The starting design is a 70-residue, three-helix minibinder with no well-defined position on its target, a HIT family protein from Actinomycetes. All structures and outcomes here are computed predictions, not laboratory measurements.

Target sequence: MSERPGAQPFDLQEYEQQARGGPCFVCAFLAGDPAYRHETVYEDEHHVAFFDRFPTLPGKLLAAPKPHIEHAVRDLDEAAYTRLMLFVRTVALAMEDVFKPERTYLLSLGSQQGNTHLHWHIAGLPPGVPYRRQQYHALMAENGVLPTPPEETAALATRLRQAINTRLQPET

Starting binder: SYLTEEQQEIVEKLRARGSALAAAAAQYLKFARLFADDEEEFEELFKKILKHFIEEAKEEGEEEVLEILR

Predicted complex (target, then binder):
């Protein structure tokens, strides 16, 4: 049953087959595989941030370590965890500058059966969304994916890169 | 289209304005119907998004955006 009228339906079975049977989507993306292309918004020595291919909220981003690391807590020592979370914070603040959400959701999920590469979801909840459509409902691709044409994604990525660059400047 | 002609005009004017605030407003208004169960809830959501961005436009001094949203 459709959970959000006008959203693109999400084929969970097809997604599961690709996630469990295909290469790591983050590693393939970083290697330049065109089947795993994402719009990058920020990258530093250890991390990359990019648009989710299946966004459920406007401006939904993913942030991941470049090496294939799987568990969000136990696979990172204190320094690596701190670096990743500060990277996430920078990206999230820039997302807030651009999208002005009512609330920012941060989640690290994944599964040992597929999508094992650690990634943080950074998602902005629009103002005024009814309570029952917030939280998990707003984040589940099974409830519908937002149709965002590639040229709109590229334009949003440019604005996000500018916002991140501004935040990285000491006094500009 | 699930937007009225008036609502669609607001979205198009925001997209044409092209500032960061206008782009954010246009995105949320464009997708508002997707977050509502029925027409009444959609109209309430659309108004709440407008109200939010009217306040942001006043705070940022974005007079063109404010004119579009009022």
């Amino acid at each position: 049953m459709s959970e959000r009228p006008g959203a693109q339906p999400f084929d969970l079975q097809e997604y599961e087959q690709q996630a469990r049977g295909g290469p790591c989507f983050v590693c393939a993306f970083l290697a330049g595989d065109p089947a795993y292309r994402h719009e990058t918004v920020y990258e530093d020595e250890h991390h990359v941030a990019f648009f989710d291919r299946f966004p459920t909220l406007p401006g939904k981003l993913l942030a991941a370590p470049k090496p294939h690391i799987e568990h969000a807590v136990r696979d990172l020592d204190e320094a690596a965890y701190t670096r990743l979370m500060l990277f996430v914070r920078t990206v999230a603040l820039a997302m807030e500058d651009v999208f002005k959400p009512e609330r920012t959701y941060l989640l690290s999920l994944g599964s040992q059966q597929g999508n094992t590469h650690l990634h943080w979801h950074i998602a902005g909840l629009p103002p005024g969304v009814p309570y029952r459509r917030q939280q998990y409902h707003a984040l589940m691709a099974e409830n519908g994916v937002l149709p965002t044409p590639p040229e709109e994604t590229a334009a949003l990525a440019t604005r996000l890169r500018q916002a991140i660059n501004t935040r990285l400047q000491p006094e500009t | 289209s699930y937007l009225t002609e008036e609502q669609q005009e607001i979205v198009e004017k925001l997209r044409a304005r092209g500032s960061a605030l206008a782009a954010a407003a246009a995105q949320y208004l464009k997708f508002a119907r997707l977050f509502a169960d029925d027409e009444e809830e959609f109209e309430e959501l659309f108004k709440k998004i407008l109200k939010h961005f009217i306040e942001e436009a006043k705070e940022e001094g974005e007079e063109e955006v404010l004119e579009i949203l009022r």

Each step changes the parent, the best binder so far.

## Step 1

Problem: True or false: F to I at position 31 and E to F at 41 weaken predicted binding.

Solution: True, it weakens, and the parent stays. Neither design docks reliably, so contacts cannot explain the result.

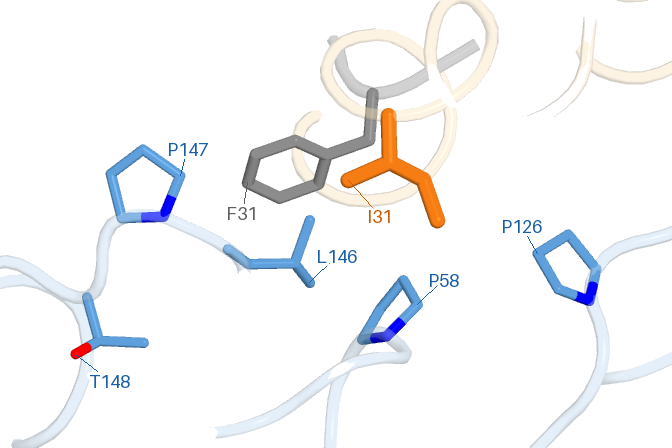
F to I at 31 near target P58 and L146, with the old side chain gray, the new orange and target residues blue. The close-ups each come from a single predicted structure, whose polar contacts are dashed; some don't hold up in repeat predictions, and the text doesn't count them.

## Step 2

Problem: Is predicted binding better after A to F at position 24 and Y to Q at 28, or not?

Solution: No, it is worse. Both changes lie in helix 2, and the binder still finds no settled position to interpret.

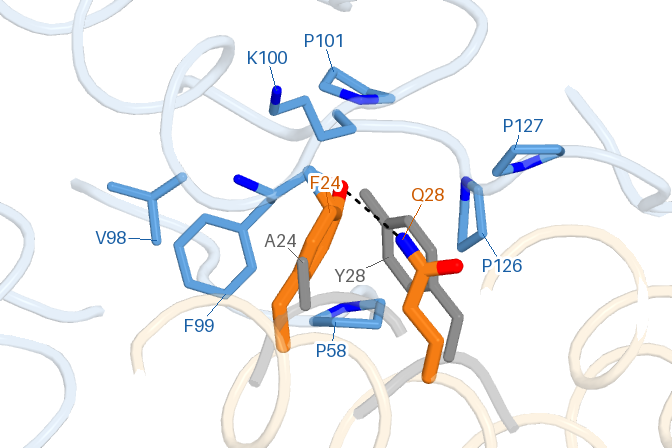
A to F at 24 and Y to Q at 28, near target F99 and P126.

## Step 3

Problem: Is modelled binding diminished by K to W at position 30 and D to Q at 37?

Solution: Yes, diminished. Helix 2 and the following loop each lose a charge, but there are no dependable contacts to compare.

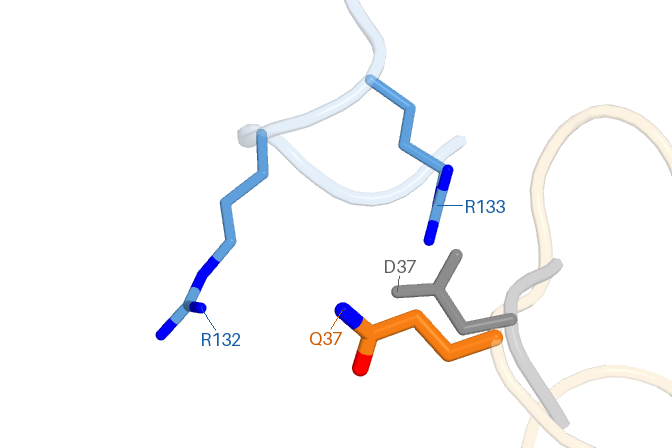
D to Q at 37, near target R132 and R133.

## Step 4

Problem: With K to R at position 30 and L to K at 34, is predicted binding stronger or weaker than the parent's?

Solution: Stronger, and both changes are kept. Helix 2 now has a defined seat, with R30 forming a salt bridge to target E152. Binder K34 hydrogen-bonds to the backbone of target T56, A138 and G144, whose carbonyls plausibly suit lysine's positive tip.

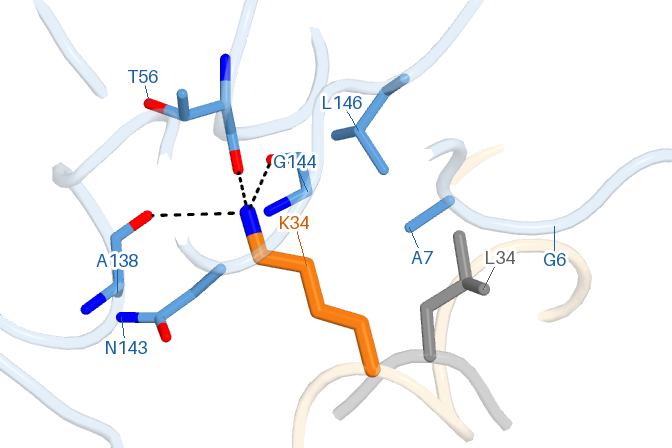
L to K at 34, near target T56, A138 and G144.

## Step 5

Problem: True or false: A to N at position 20, Y to I at 28, E to D at 56 and E to Y at 60 weaken expected binding.

Solution: True, it weakens, and placement becomes uncertain. The parent's A20 touches target R159, its Y28 bonds to target F99's backbone, and both glutamates pair with target K100. Any of these could matter.

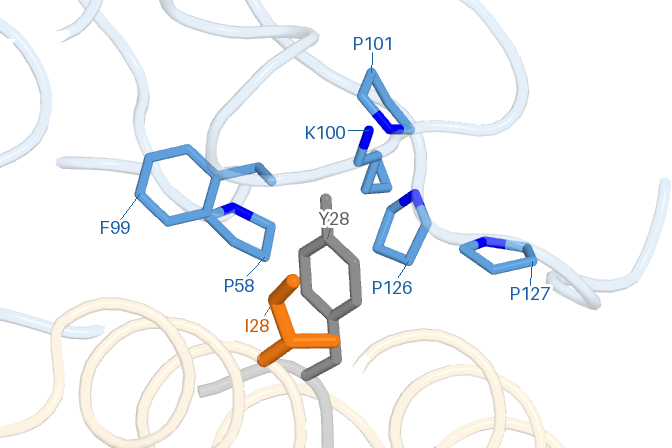
Y to I at 28, near target P58, F99 and P126.

## Step 6

Problem: Is computed binding better after G to Y at position 18 and H to D at 52, or not?

Solution: No, it is far worse, with no reliable docking. The parent's G18 hydrogen-bonds to target R159, and its H52 to target K100's backbone. Replacing a flexible loop glycine may also strain the fold.

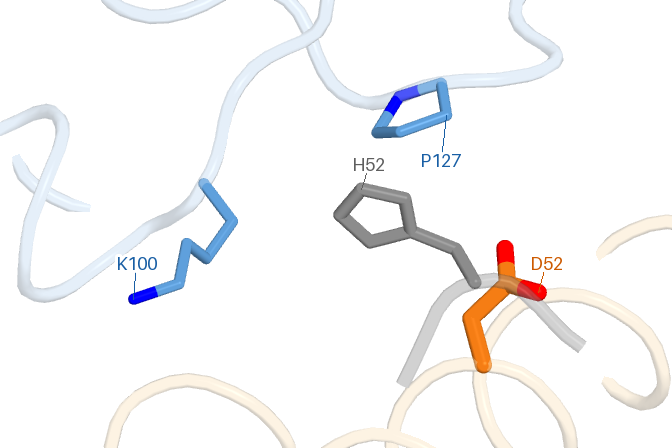
H to D at 52, near target K100 and P127.

## Step 7

Problem: Is predicted binding diminished by L to F at position 3?

Solution: No, it is greatly enhanced, giving a new parent. Leucine makes no lasting contact from this loop, whereas phenylalanine rests on target P5, probably because aromatic rings stack well on proline. Binder Q27 and R30 also gain bonds to the target backbone.

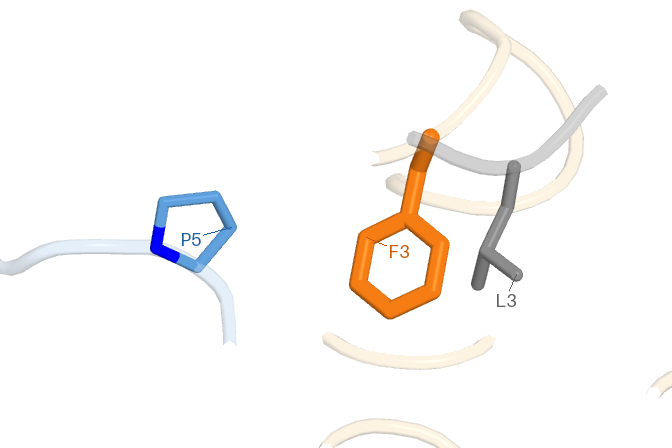
L to F at 3, near target P5.

## Step 8

Problem: With A to I at position 24 and K to L at 34, is modelled binding stronger or weaker?

Solution: Much weaker, and the binder loses its defined position. Leucine cannot supply K34's side-chain hydrogen bonds, a likely cause, though isoleucine also adds bulk where A24 meets target F99.

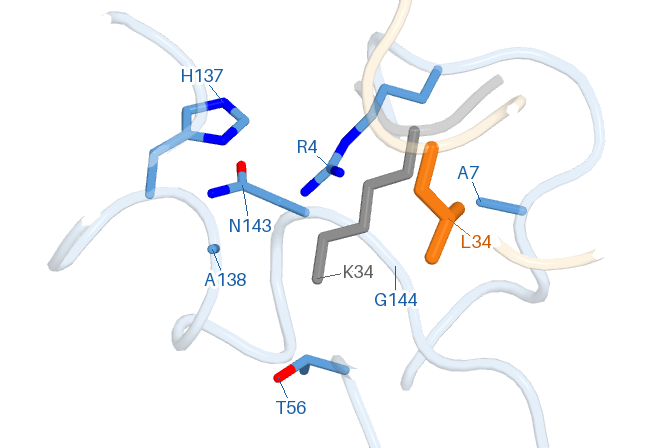
K to L at 34, near target T56, A138 and G144.

## Step 9

Problem: True or false: R to Y at position 15 and Q to F at 27 weaken predicted binding.

Solution: True, by a large margin. Binder Y15 touches target R4, and binder F27 meets target P58, F99 and L156. That packing apparently cannot offset losing a salt bridge to target E152, a bond to target G59's backbone, and binder F3's proline contact.

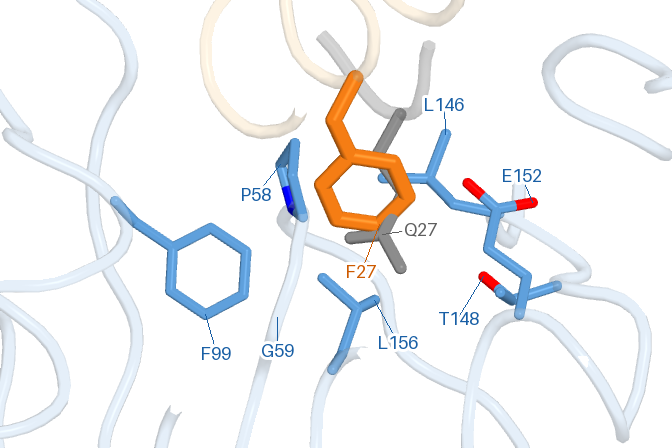
Q to F at 27, near target G59, F99 and L156.

## Step 10

Problem: Is expected binding better after A to Y at position 24 and K to L at 34, or not?

Solution: No, it is far worse. Binder Y24 still touches target F99, but L34 merely rests on target G144, without hydrogen bonds. Suspicion again falls on removing lysine, although position 24 again changes too.

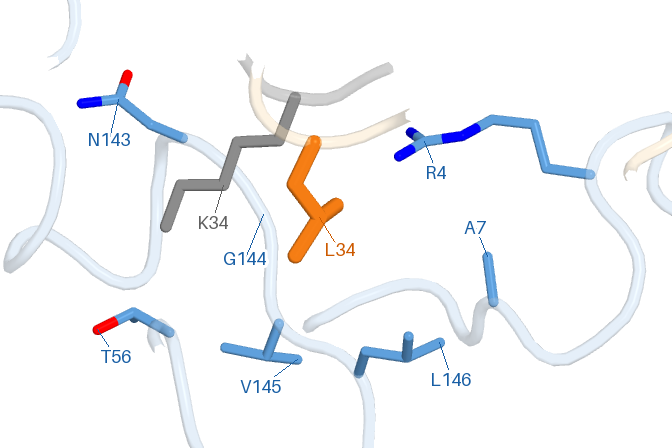
K to L at 34, near target T56, N143 and G144.

## Step 11

Problem: Is computed binding diminished by R to I at position 33?

Solution: Yes, sharply. Arginine has no consistent partner here, while isoleucine touches target P5 and G6. However, binder Y2 leaves target G6, and binder Q27 loses its bond to target G59. The new packing may shift helix 2 unfavorably.

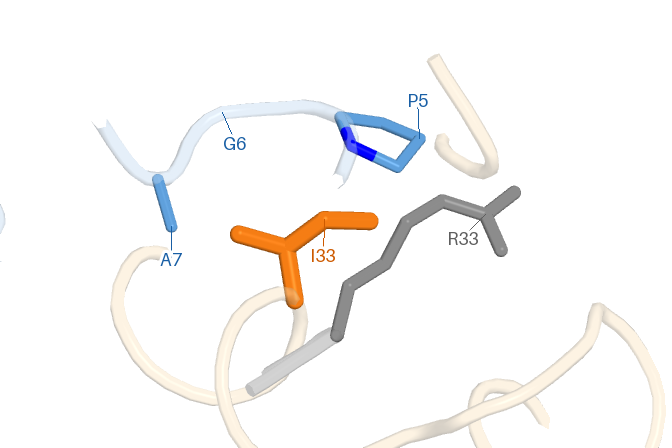
R to I at 33, near target P5 and G6.

## Step 12

Problem: With Q to I at position 8, Y to F at 28, R to L at 30 and E to Q at 41, is predicted binding stronger or weaker?

Solution: Weaker. Binder I8 settles against target P5, but positions 28 and 30 lose their bonds to the target backbone, and 41 loses its salt bridge to target R132. Nonpolar contact seems a poor substitute.

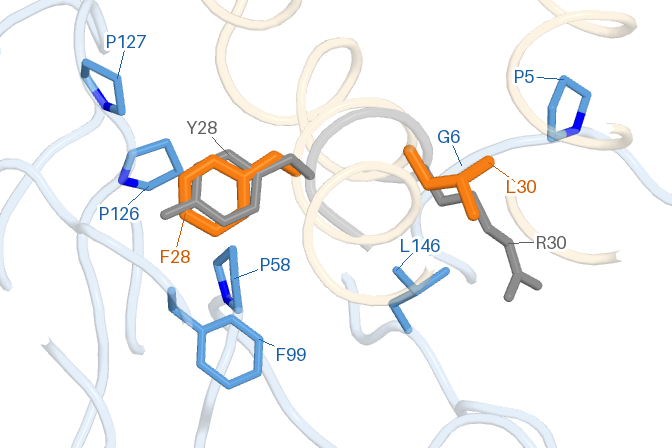
R to L at 30 and Y to F at 28, near target P5, F99 and L146.

## Step 13

Problem: True or false: Y to F at position 28 and F to L at 31 weaken modelled binding.

Solution: True, it weakens. Binder F28 still packs but lacks the hydroxyl for bonding to target F99. The smaller L31 no longer reaches target P55 or T56. Either loss may contribute.

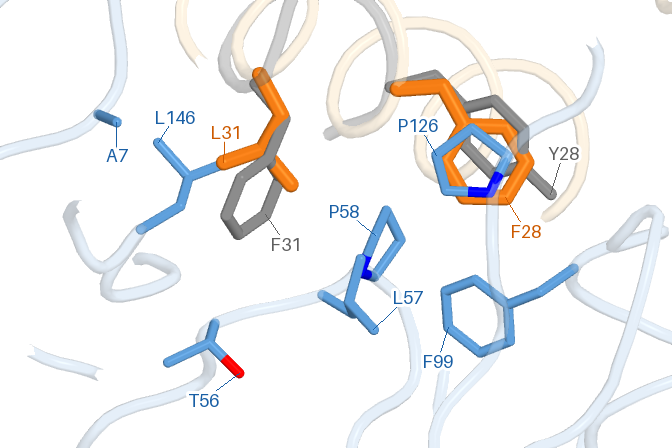
F to L at 31 and Y to F at 28, near target T56, P58 and F99.

## Step 14

Problem: Is predicted binding better after Y to H at position 28, F to Y at 31, L to K at 50 and H to K at 52, or not?

Solution: Better, yes, and all four carry forward. Binder H28 preserves the bond to target F99, while Y31 adds bonds to the backbone of target P55 and L146. In helix 3, K52 meets target P127 and K50 has no steady partner. Rings that donate hydrogen bonds may help, but no change is isolated.

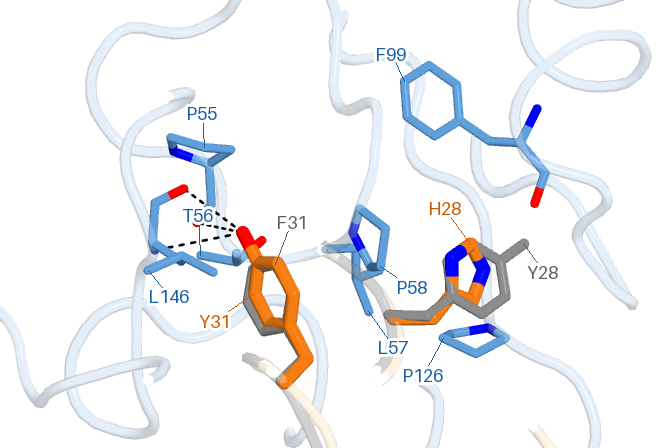
F to Y at 31 and Y to H at 28, near target P55, F99 and L146.

## Step 15

Problem: Is expected binding diminished by Y to L at position 2, R to L at 30, F to Q at 35 and E to R at 60?

Solution: Yes, severely, and docking becomes unreliable. The parent's Y2 and R30 hold the target's N-terminal loop, its F35 covers target L57, P126 and V129, and its E60 pairs with target K100. Lost packing and reversed charge are both plausible causes.

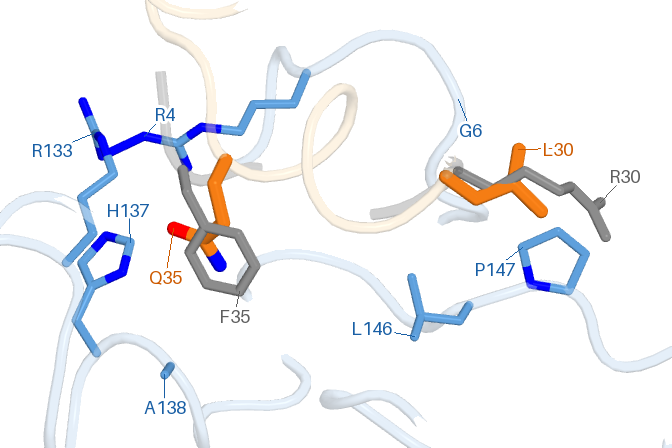
F to Q at 35 and R to L at 30, near target R4, R133 and L146.

## Step 16

Problem: With A to L at position 23 and A to V at 24, is computed binding stronger or weaker?

Solution: Much stronger, and both changes are kept. Binder L23 retains contact with target E152 and L156, while V24 reaches target V98 as well as F99. The larger aliphatic side chains probably fill space against the target's helices.

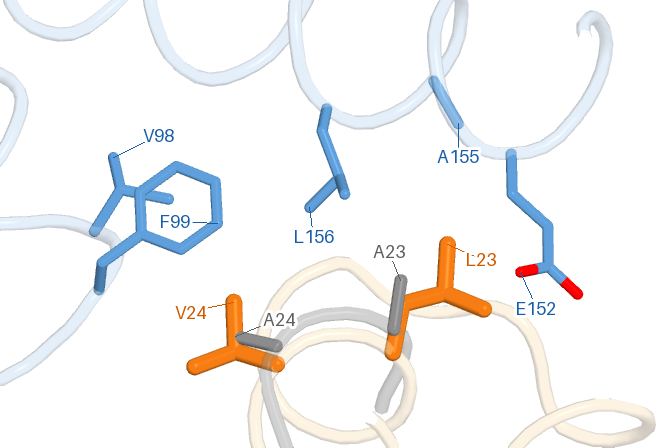
A to L at 23 and A to V at 24, near target V98, F99 and L156.

## Step 17

Problem: True or false: E to D at position 41 and F to V at 53 weaken predicted binding.

Solution: True, it weakens. These shorter helix 3 side chains apparently cannot reach: 41 loses its salt bridge to target R132, and 53 its contact with target K100. Binder E56 also releases that lysine.

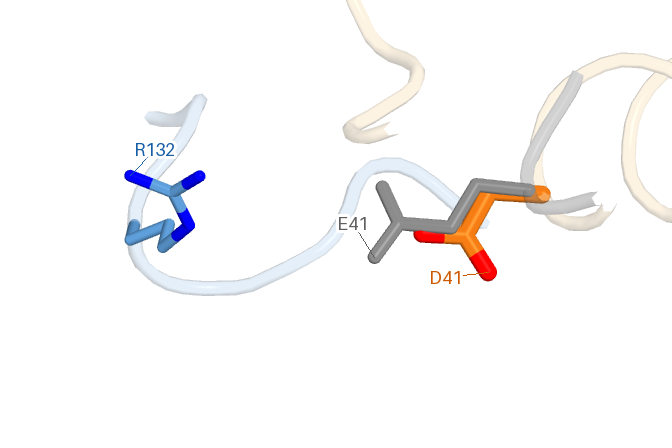
E to D at 41, near target R132.

## Step 18

Problem: Is modelled binding better after F to V at position 3, H to I at 28, F to W at 35 and D to W at 37, or not?

Solution: No, it is far worse. Both tryptophans find packing, but binder D37's salt bridges to target R132 and R133 vanish. Position 3 also leaves target P5, and 28 loses its bond to target F99. These losses probably outweigh the new contacts.

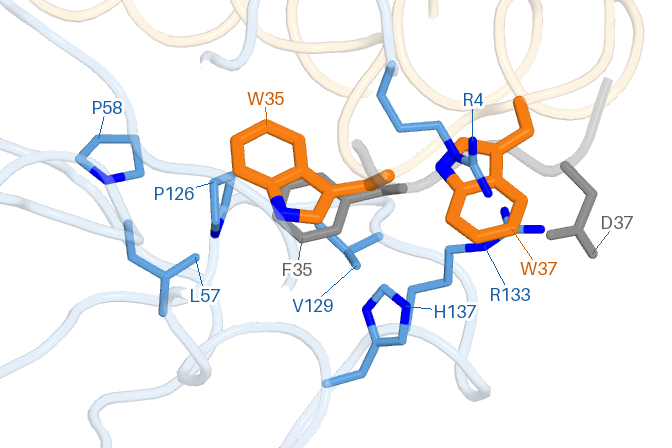
F to W at 35 and D to W at 37, near target L57, V129 and R133.

## What the target wants

The best design comes from step 16 and is predicted to bind far better than the start. It carries the new residues F3, L23, V24, H28, R30, Y31, K34, K50 and K52.

Final binder: SYFTEEQQEIVEKLRARGSALALVAAQHLRYARKFADDEEEFEELFKKIKKKFIEEAKEEGEEEVLEILR

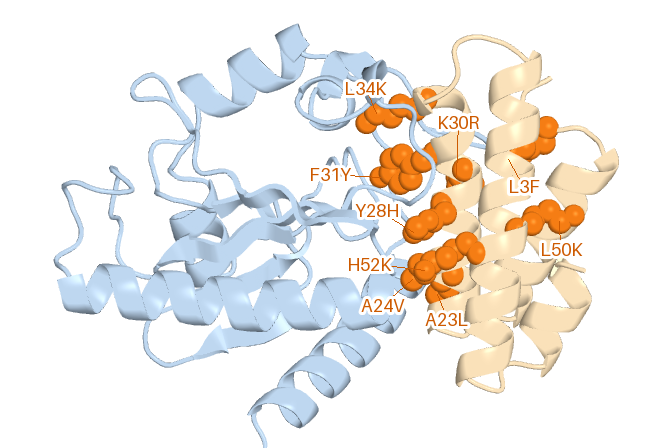
The final complex, with the target pale blue, the binder pale orange and changed side chains as orange spheres.

The predictions favor an interface centered on helix 2 that combines packing with hydrogen bonds to the target backbone. That means medium aliphatic side chains at binder positions 23 and 24, hydrogen-bonding rings at 28 and 31, glutamine at 27, long basic residues at 30 and 34, and phenylalanine at 35. Around this core, they favor an aromatic ring at 3 against target P5, arginine at 15 for target E3 and E152, acids at 37 and 41 for target R132 and R133, and glutamates at 56 and 60 for target K100.

They disfavor trading polar contacts for hydrophobic bulk, shortening side chains that reach the target, and placing isoleucine at 33. Only positions 3 and 33 are changed alone, so the other preferences are inferred from combined changes.